# An antibody Fv against Sm D3

The binder covered a mostly β-strand surface of small nuclear ribonucleoprotein Sm D3 from Peronosporaceae, where acidic side chains lie beside a partly hydrophobic patch and several arginines. All structures and outcomes here were computed, not measured.

Target sequence: VGIPTILLHDGEGTIVSIEMKTGETYRGLLDETEDNMNCVMRDAVRTDMNGNTTQVEQVYLRGSQILFIVFPD

Starting heavy and light chains: VH: QVQLQQPGAELVKPGASVKLSCKASGYSFTNYAINWVKQRPGQGLEWIGNVYPRNRDTNYNEKFKNKATLTVDTSSSTAYMQLSSLTSDDSAFYYCVRSELLRLAYWGQGTLVTVSA VL: EIVMTQAAPSVPVTPGESVSISCRSSKSLLSSSGKNRLNWFLQRPGQSPQLLIYRASTRASGVPDRFSGSGSETAFTLRTSRVEAEDVGVYYCMQISLSSSTFGSGTKLELK

Predicted complex (target, then binder):
Amino acid sequence: VGIPTILLHDGEGTIVSIEMKTGETYRGLLDETEDNMNCVMRDAVRTDMNGNTTQVEQVYLRGSQILFIVFPD
Amino acid sequence: QVQLQQPGAELVKPGASVKLSCKASGYSFTNYAINWVKQRPGQGLEWIGNVYPRNRDTNYNEKFKNKATLTVDTSSSTAYMQLSSLTSDDSAFYYCVRSELLRLAYWGQGTLVTVSA
Amino acid sequence: EIVMTQAAPSVPVTPGESVSISCRSSKSLLSSSGKNRLNWFLQRPGQSPQLLIYRASTRASGVPDRFSGSGSETAFTLRTSRVEAEDVGVYYCMQISLSSSTFGSGTKLELK
């Protein structure tokens, strides 16, 4: 298990922010993760590139489309 | 009371295409992936692929990526699988299945596709 | 690609016996968060598959407690104690990820 994998695993159950390569950002509960950074978030707020927000109950985010994740602490 | 409604049967000719439907009810359609599973009569289960309806992200078993196309219509809470260039090998039951956090808990009744000249 | 192997294609049983069904994966199914990504299903004749076990050992809702799952990483076992007639059918293991799933070949439980 690599250091990025350990950080991803430790983030499960916490509120994180995920920026997508397409520019939108999700902030919410990191519920399920995989070593290739595929994720499911719950109770998230999606913010588009114009700053418009949408509530998202659950969303799958493909790891290859994630730019970075901001973990708590 | 999650339900996935599939038509019982489709009879199609070799070389044609068919579009199978899976109407979901009892939950928020955009929150969960819909998976498709093939089962030839008397044989085992094969995972075809899934679709995440919110963003329409799809994943395919390599074996089926040139055979199956997965789509959704979120306004009608319906998932679709199109099978192209049908041959007798495509004669099978096709199930839609809702995944929930890495478990395939809710299965449709399946559609029997028969490819016959 | 992950290959799932169920070495026994069938297992004959007498009602009331305990039986175990084995499943092996070509790669570890244990996630970095300590969860085995393995489902077990029962398909009774003429029916859709029913989820019995997920995460290798957790019973799905409504599944009798005579069913249990064990194992980790690459070797998994489904056990049913005191087999009943309704337990007859084909048992499948399945590895699962957010973007891919693979079924085992199935093990048929038959009454003697």
């Amino acid at each position: 298990v690599g250091i990025p994998t350990i950080l991803l695993h430790d983030g499960e159950g916490t509120i994180v922010s995920i920026e997508m390569k397409t520019g939108e950002t999700y902030r919410g509960l990191l519920d399920e993760t995989e070593d290739n950074m595929n994720c499911v978030m719950r109770d998230a707020v999606r913010t588009d590139m114009n700053g418009n927000t949408t509530q998202v109950e659950q969303v799958y985010l493909r790891g290859s489309q994630i730019l970075f994740i901001v973990f708590p602490d | 009371q999650v339900q996935l409604q599939q038509p019982g049967a489709e009879l199609v000719k070799p070389g044609a295409s068919v579009k199978l439907s899976c109407k979901a009810s009892g939950y928020s359609f955009t929150n969960y992936a819909i998976n498709w599973v093939k089962q030839r009569p008397g044989q085992g289960l094969e995972w075809i692929g899934n679709v995440y309806p919110r963003n329409r992200d799809t994943n395919y078993n390599e074996k089926f990526k040139n055979k199956a196309t997965l789509t959704v219509d979120t306004s009608s809470s319906t998932a679709y699988m199109q099978l192209s260039s049908l041959t007798s090998d495509d004669s099978a039951f096709y199930y839609c299945v809702r995944s929930e956090l890495l478990r395939l808990a809710y299965w449709g009744q399946g559609t029997l596709v028969t490819v016959s000249a | 690609e992950i290959v799932m192997t169920q070495a026994a294609p069938s297992v004959p049983v007498t009602p009331g016996e305990s039986v175990s069904i084995s499943c092996r994966s070509s790669k570890s199914l244990l996630s970095s968060s300590g969860k085995n990504r393995l489902n077990w299903f029962l398909q009774r004749p003429g029916q859709s598959p029913q989820l019995l076990i997920y995460r290798a050992s957790t019973r799905a809702s409504g599944v009798p407690d005579r069913f249990s799952g064990s194992g980790s990483e690459t070797a998994f076992t489904l056990r049913t104690s005191r087999v009943e007639a309704e337990d007859v059918g084909v048992y499948y293991c399945m590895q699962i990820s957010l973007s891919s799933s693979t079924f085992g070949s199935g093990t048929k439980l038959e009454l003697k």

Numbering is sequential along each chain. Each mutant was compared with the parent sequence, the best design up to that point.

## The heavy loops and the light CDR-L1 edge

The takeaway for heavy Y52I/L102H was that predicted binding deteriorated sharply. Heavy Tyr52 had rested against target Tyr60, and heavy Leu102 against target Glu32. The mutant could not be placed reliably, so no new contacts could be read.

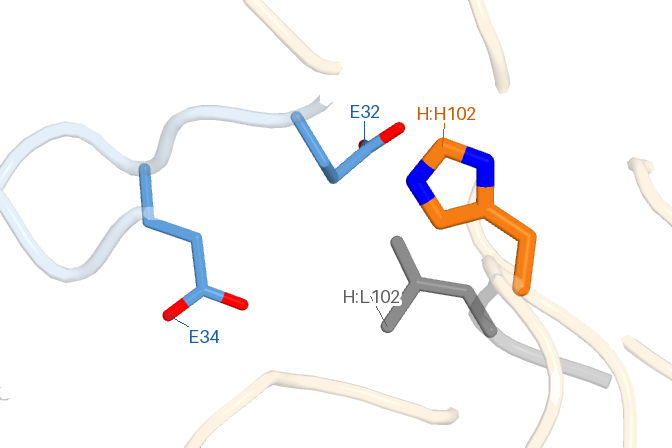
Heavy L102H overlaid on the parent pose near target Glu32 and Glu34, with the old side chain gray, the new one orange and target residues blue. The close-ups each come from a single predicted structure, whose polar contacts are dashed; the discussion ignores those that don't recur across predictions.

The heavy N31D/E100D, light S31K form was predicted to grip the target more tightly, and became the parent sequence. Heavy Asp31 traded hydrogen bonds with target Gln58 for one to the Glu57 backbone, despite their like charges, while the shorter heavy Asp100 hydrogen-bonded to Gln58. Light Lys31 formed salt bridges with target Glu12 and Glu32, where serine had made no lasting contact. Together these gains probably outweighed the backbone hydrogen bonds lost by CDR-H2.

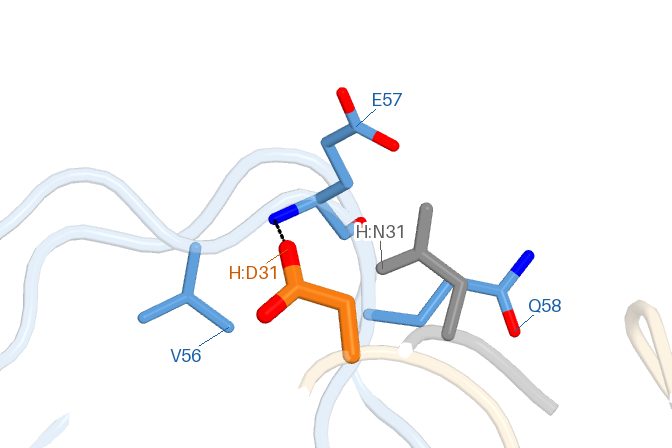
Heavy N31D beside target Val56, Glu57 and Gln58.

With heavy Y52L and light S33R/S97A, the modelled binder bound less readily. Heavy Leu52 still met target Tyr60, light Arg33 settled against target Glu12, and light Ala97, like serine, only grazed target Glu34. However, light Lys31 lost its salt bridge to target Glu32 and heavy Asp57 slipped off Tyr60, which may explain the decline.

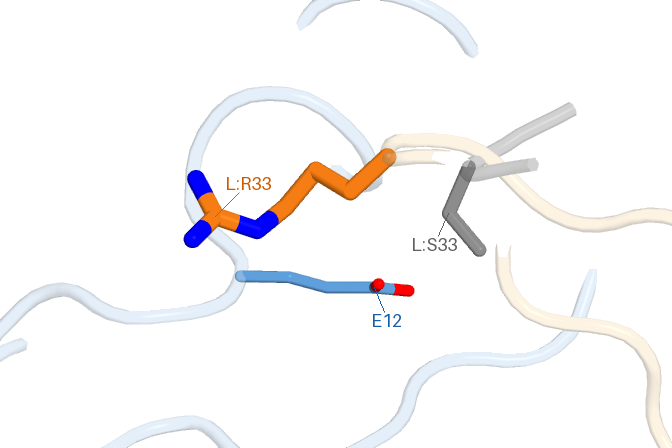
Light S33R beside target Glu12.

Following heavy L101A and light S99T, predicted binding was enhanced, and both mutations were carried forward. In CDR-H3, Leu101 had leaned on target Asp31, Arg42 and Gln58, whereas alanine hydrogen-bonded to Gln58 through its backbone. Removing a greasy side chain from this polar spot may have helped. Light Thr99 remained peripheral.

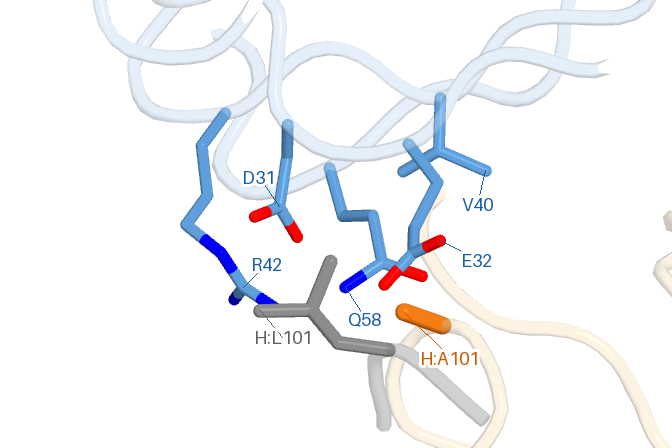
Heavy L101A among target Asp31, Glu32, Val40, Arg42 and Gln58.

For heavy D31R/Y32V/R54K, computed binding deteriorated greatly, and no dependable pose emerged. In the parent, heavy Asp31 and Tyr32 had both hydrogen-bonded to target Glu57, and heavy Arg54 had touched target Val56. Valine lacks tyrosine's hydroxyl and reach, a plausible but unisolated cost.

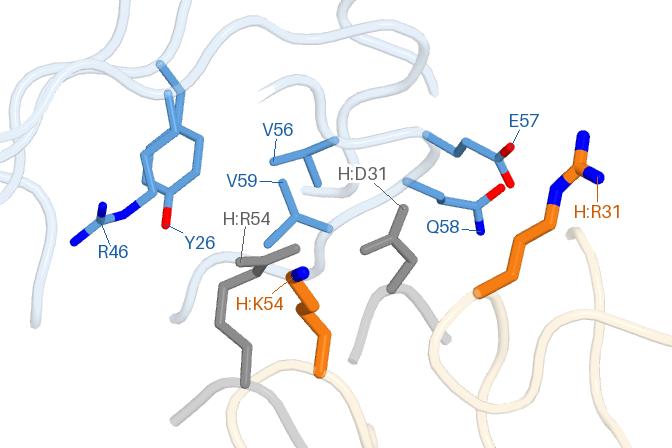
Heavy D31R/R54K near target Tyr26, Arg46, Val56, Glu57, Gln58 and Val59.

## CDR-H3, CDR-L3 and the surface around target Val40

The heavy L102Y, light T99D form was predicted to grip much less tightly. Heavy Tyr102 gave up leucine's contact with target Glu32 and only brushed target Asp31, while light Asp99 made no lasting contact. The heavy Ala101 hydrogen bond and the salt bridge from light Lys35 to target Glu12 also disappeared, suggesting a disturbance across both chains.

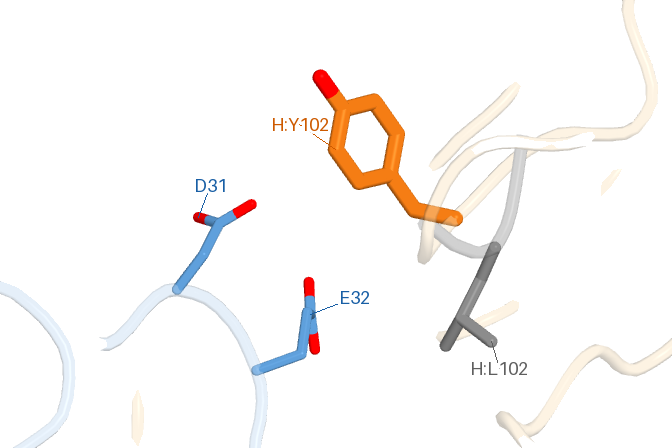
Heavy L102Y beside target Asp31 and Glu32.

Carrying heavy D57G and light L98N, the binder was expected to bind far less readily, and its placement was uncertain. Heavy Asp57 had formed a salt bridge with target Arg62. Light Leu98 had nestled among target Glu34, Asn38, Cys39, Val40 and Tyr60. Glycine cannot supply that charge, and asparagine is probably too polar for that patch.

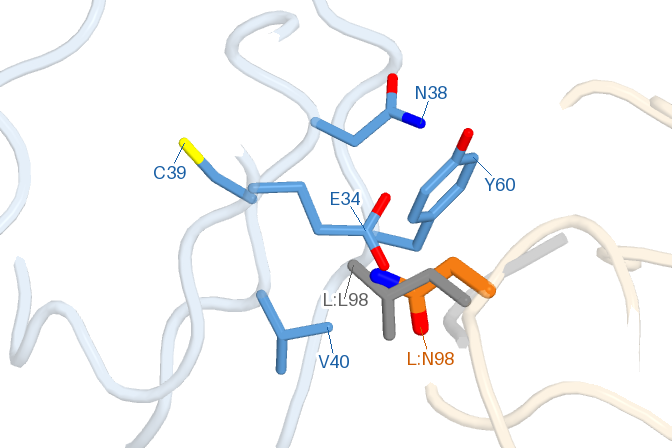
Light L98N overlaid on the parent pose among target Glu34, Asn38, Cys39, Val40 and Tyr60.

After heavy D57L and light L98W, predicted binding was greatly reduced. Heavy Leu57 touched target Arg62 without a salt bridge, and heavy Asn59 lost its hydrogen bond to that arginine. Light Trp98 covered the patch and reached target Glu32, but dropped the backbone hydrogen bond to Glu34. Wider coverage apparently did not repay the polar losses.

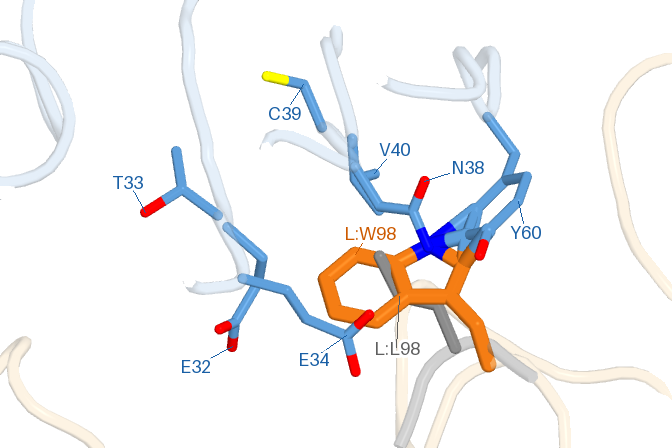
Light L98W among target Glu32, Thr33, Glu34, Asn38, Cys39, Val40 and Tyr60.

The result for heavy L102F and light R55P/L98I was a steep fall in computed binding. Heavy Phe102 added contact with target Val40, but light Ile98 no longer reached target Cys39. Light Pro55 forfeited arginine's salt bridge to target Glu32, and light Lys35 lost its own to Glu12. Weaker charge pairing probably contributed.

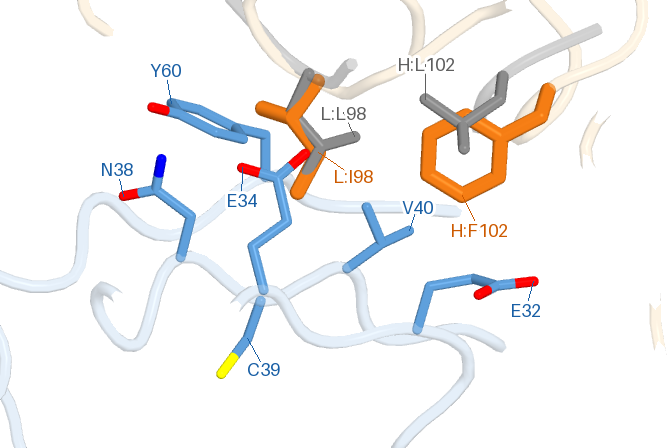
Light L98I and heavy L102F near target Glu32, Glu34, Asn38, Cys39, Val40 and Tyr60.

## The heavy-chain side near target Gln58

The heavy D31G/S99N/A101G form had a far looser predicted grip. Gly31 lost aspartate's contacts with target Val56 and Glu57, Asn99 still only skimmed target Gln58, and Gly101 kept the backbone hydrogen bond. Light Arg37 also let go of target Thr33 and Glu34. The glycines may have left the loops too flexible.

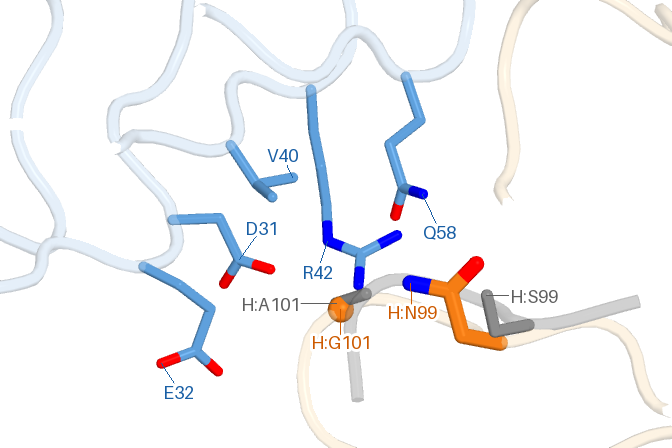
Heavy S99N/A101G near target Asp31, Glu32, Val40, Arg42 and Gln58.

Given heavy D100E and light S97P, the modelled binder bound much less readily. Heavy Glu100 retained the salt bridge that aspartate had by now formed with target Arg42, but lost the hydrogen bond to Gln58, perhaps through its extra length. Light Pro97 stayed marginal to target Glu34, though it could have strained CDR-L3. The modest contact changes did not fully explain so large a drop.

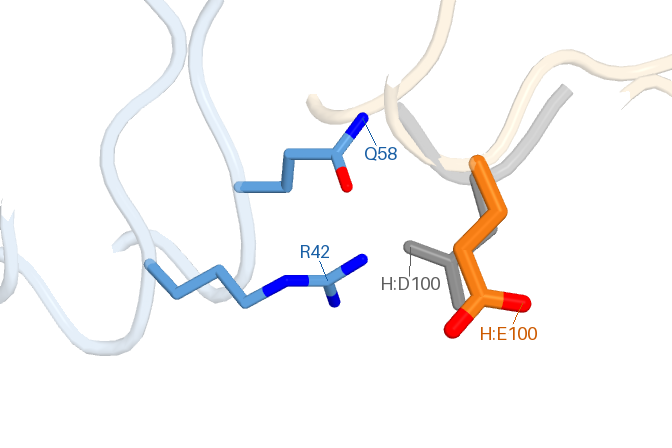
Heavy D100E beside target Arg42 and Gln58.

Following heavy R54Y/S99A and light S33R, predicted binding was enhanced, and this mutant became the parent sequence. Heavy Arg54 had touched target Val56; tyrosine instead lay against target Arg46 and hydrogen-bonded to it, a sensible match for a positively charged neighbour. Heavy Ala99 stayed peripheral, and light Arg33 rested on target Glu12. Since S33R had also appeared in a weaker mutant, it did not ensure a gain.

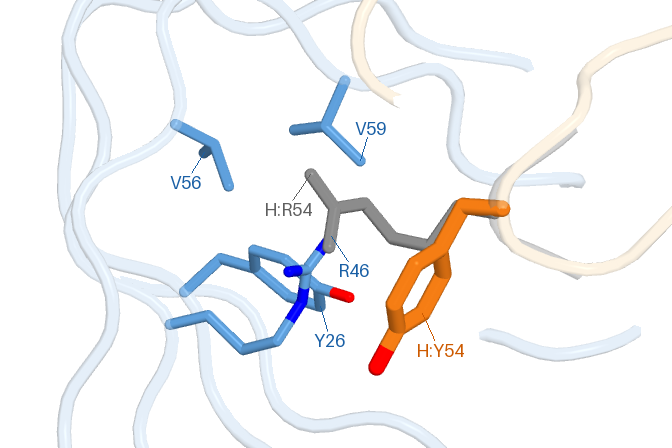
Heavy R54Y near target Tyr26, Arg46, Val56 and Val59.

## CDR-H1, CDR-H2 and the strand carrying target Tyr60

For heavy D31Y/D57E and light L98S, the takeaway was a severe decline in computed binding. The mutations altered the parent's contact points with target Glu57, Arg62 and the Val40 patch, and no trustworthy pose remained. Heavy Glu57 preserved the negative charge, but light Ser98 was probably too small and polar to replace leucine.

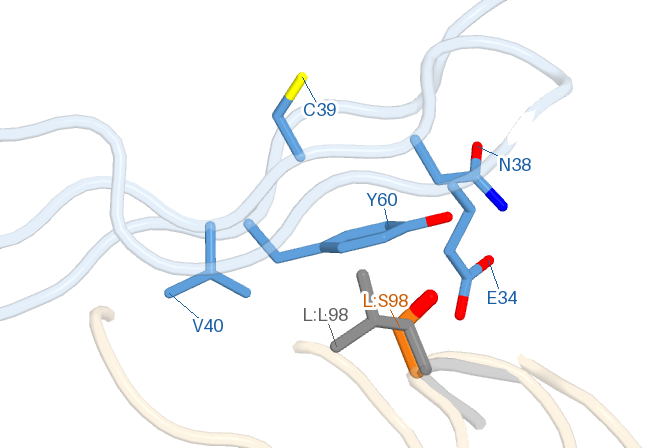
Light L98S overlaid on the parent pose among target Glu34, Asn38, Cys39, Val40 and Tyr60.

The heavy D31N/D57N/D100E form was predicted to grip far less tightly. It adopted a different pose, with heavy Asn31 at target Ile15, Arg27 and Pro72, heavy Asn57 hydrogen-bonded to target Asp43, and heavy Glu100 unengaged. The salt bridges to target Arg42 and Arg62 were gone, suggesting that the aspartates had helped orient the binder.

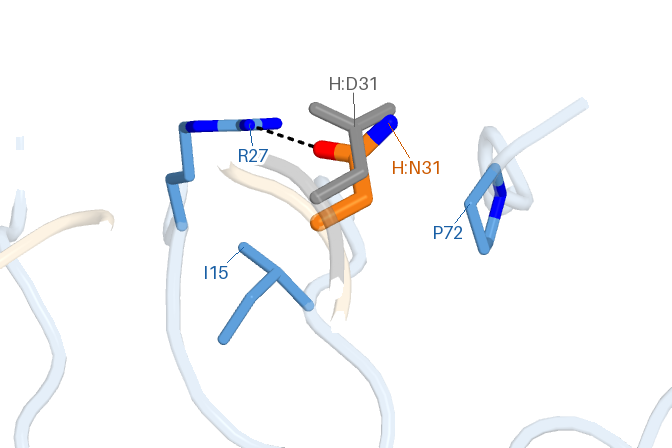
Heavy D31N near target Ile15, Arg27 and Pro72, with the parent overlaid on the mutant's pose.

With heavy D31R/N59Q and light L98F, the binder was expected to bind far less readily. Heavy Arg31 left target Glu57 and approached the like-charged Arg46, while heavy Gln59 lost the hydrogen bond to target Arg62. Light Phe98 kept leucine's contacts and spread to target Glu32 and Thr33. That apparently could not offset the other changes, including the loss of heavy Asp100's salt bridge.

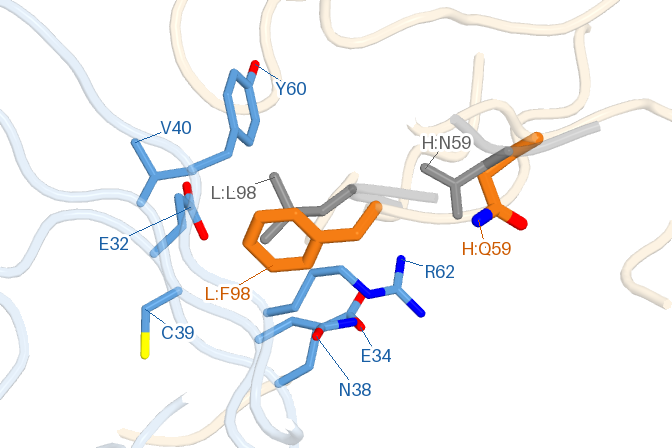
Light L98F and heavy N59Q near target Glu32, Glu34, Asn38, Cys39, Val40, Tyr60 and Arg62.

## The whole interface

The best design carried heavy N31D/R54Y/S99A/E100D/L101A and light S31K/S33R/S99T. Its interface was modelled with confidence, and its predicted binding far exceeded that of the starting design.

Final sequences: VH: QVQLQQPGAELVKPGASVKLSCKASGYSFTDYAINWVKQRPGQGLEWIGNVYPYNRDTNYNEKFKNKATLTVDTSSSTAYMQLSSLTSDDSAFYYCVRADALRLAYWGQGTLVTVSA VL: EIVMTQAAPSVPVTPGESVSISCRSSKSLLKSRGKNRLNWFLQRPGQSPQLLIYRASTRASGVPDRFSGSGSETAFTLRTSRVEAEDVGVYYCMQISLTSSTFGSGTKLELK

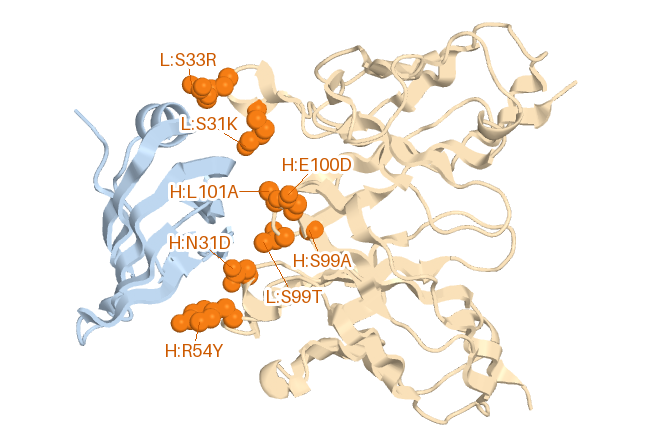
The final complex, with the target pale blue, the binder pale orange and side chains that differ from the start as orange spheres.

Mutations always came in groups, so individual preferences remain inferences. The predictions favored a positively charged CDR-L1, with light Lys35 and Arg37 pairing with target Glu12, Glu32 and Glu34, and light Leu98 filling the patch around target Val40. On the heavy chain, they favored short acids at 57 and 100 for target Arg62 and Arg42, supported by Asn59 at Arg62. They also favored heavy Asp31 and Tyr32 at target Glu57, tyrosines at heavy 52 and 54 against target Tyr60 and Arg46, a small Ala101, and Leu102 against target Glu32.

The changes to avoid, by these predictions, were replacing heavy Asp31, Asp57 or light Leu98, lengthening heavy Asp100, and putting a ring at heavy 102. Every mutant that included one was computed to bind far worse, even when it touched more of the target.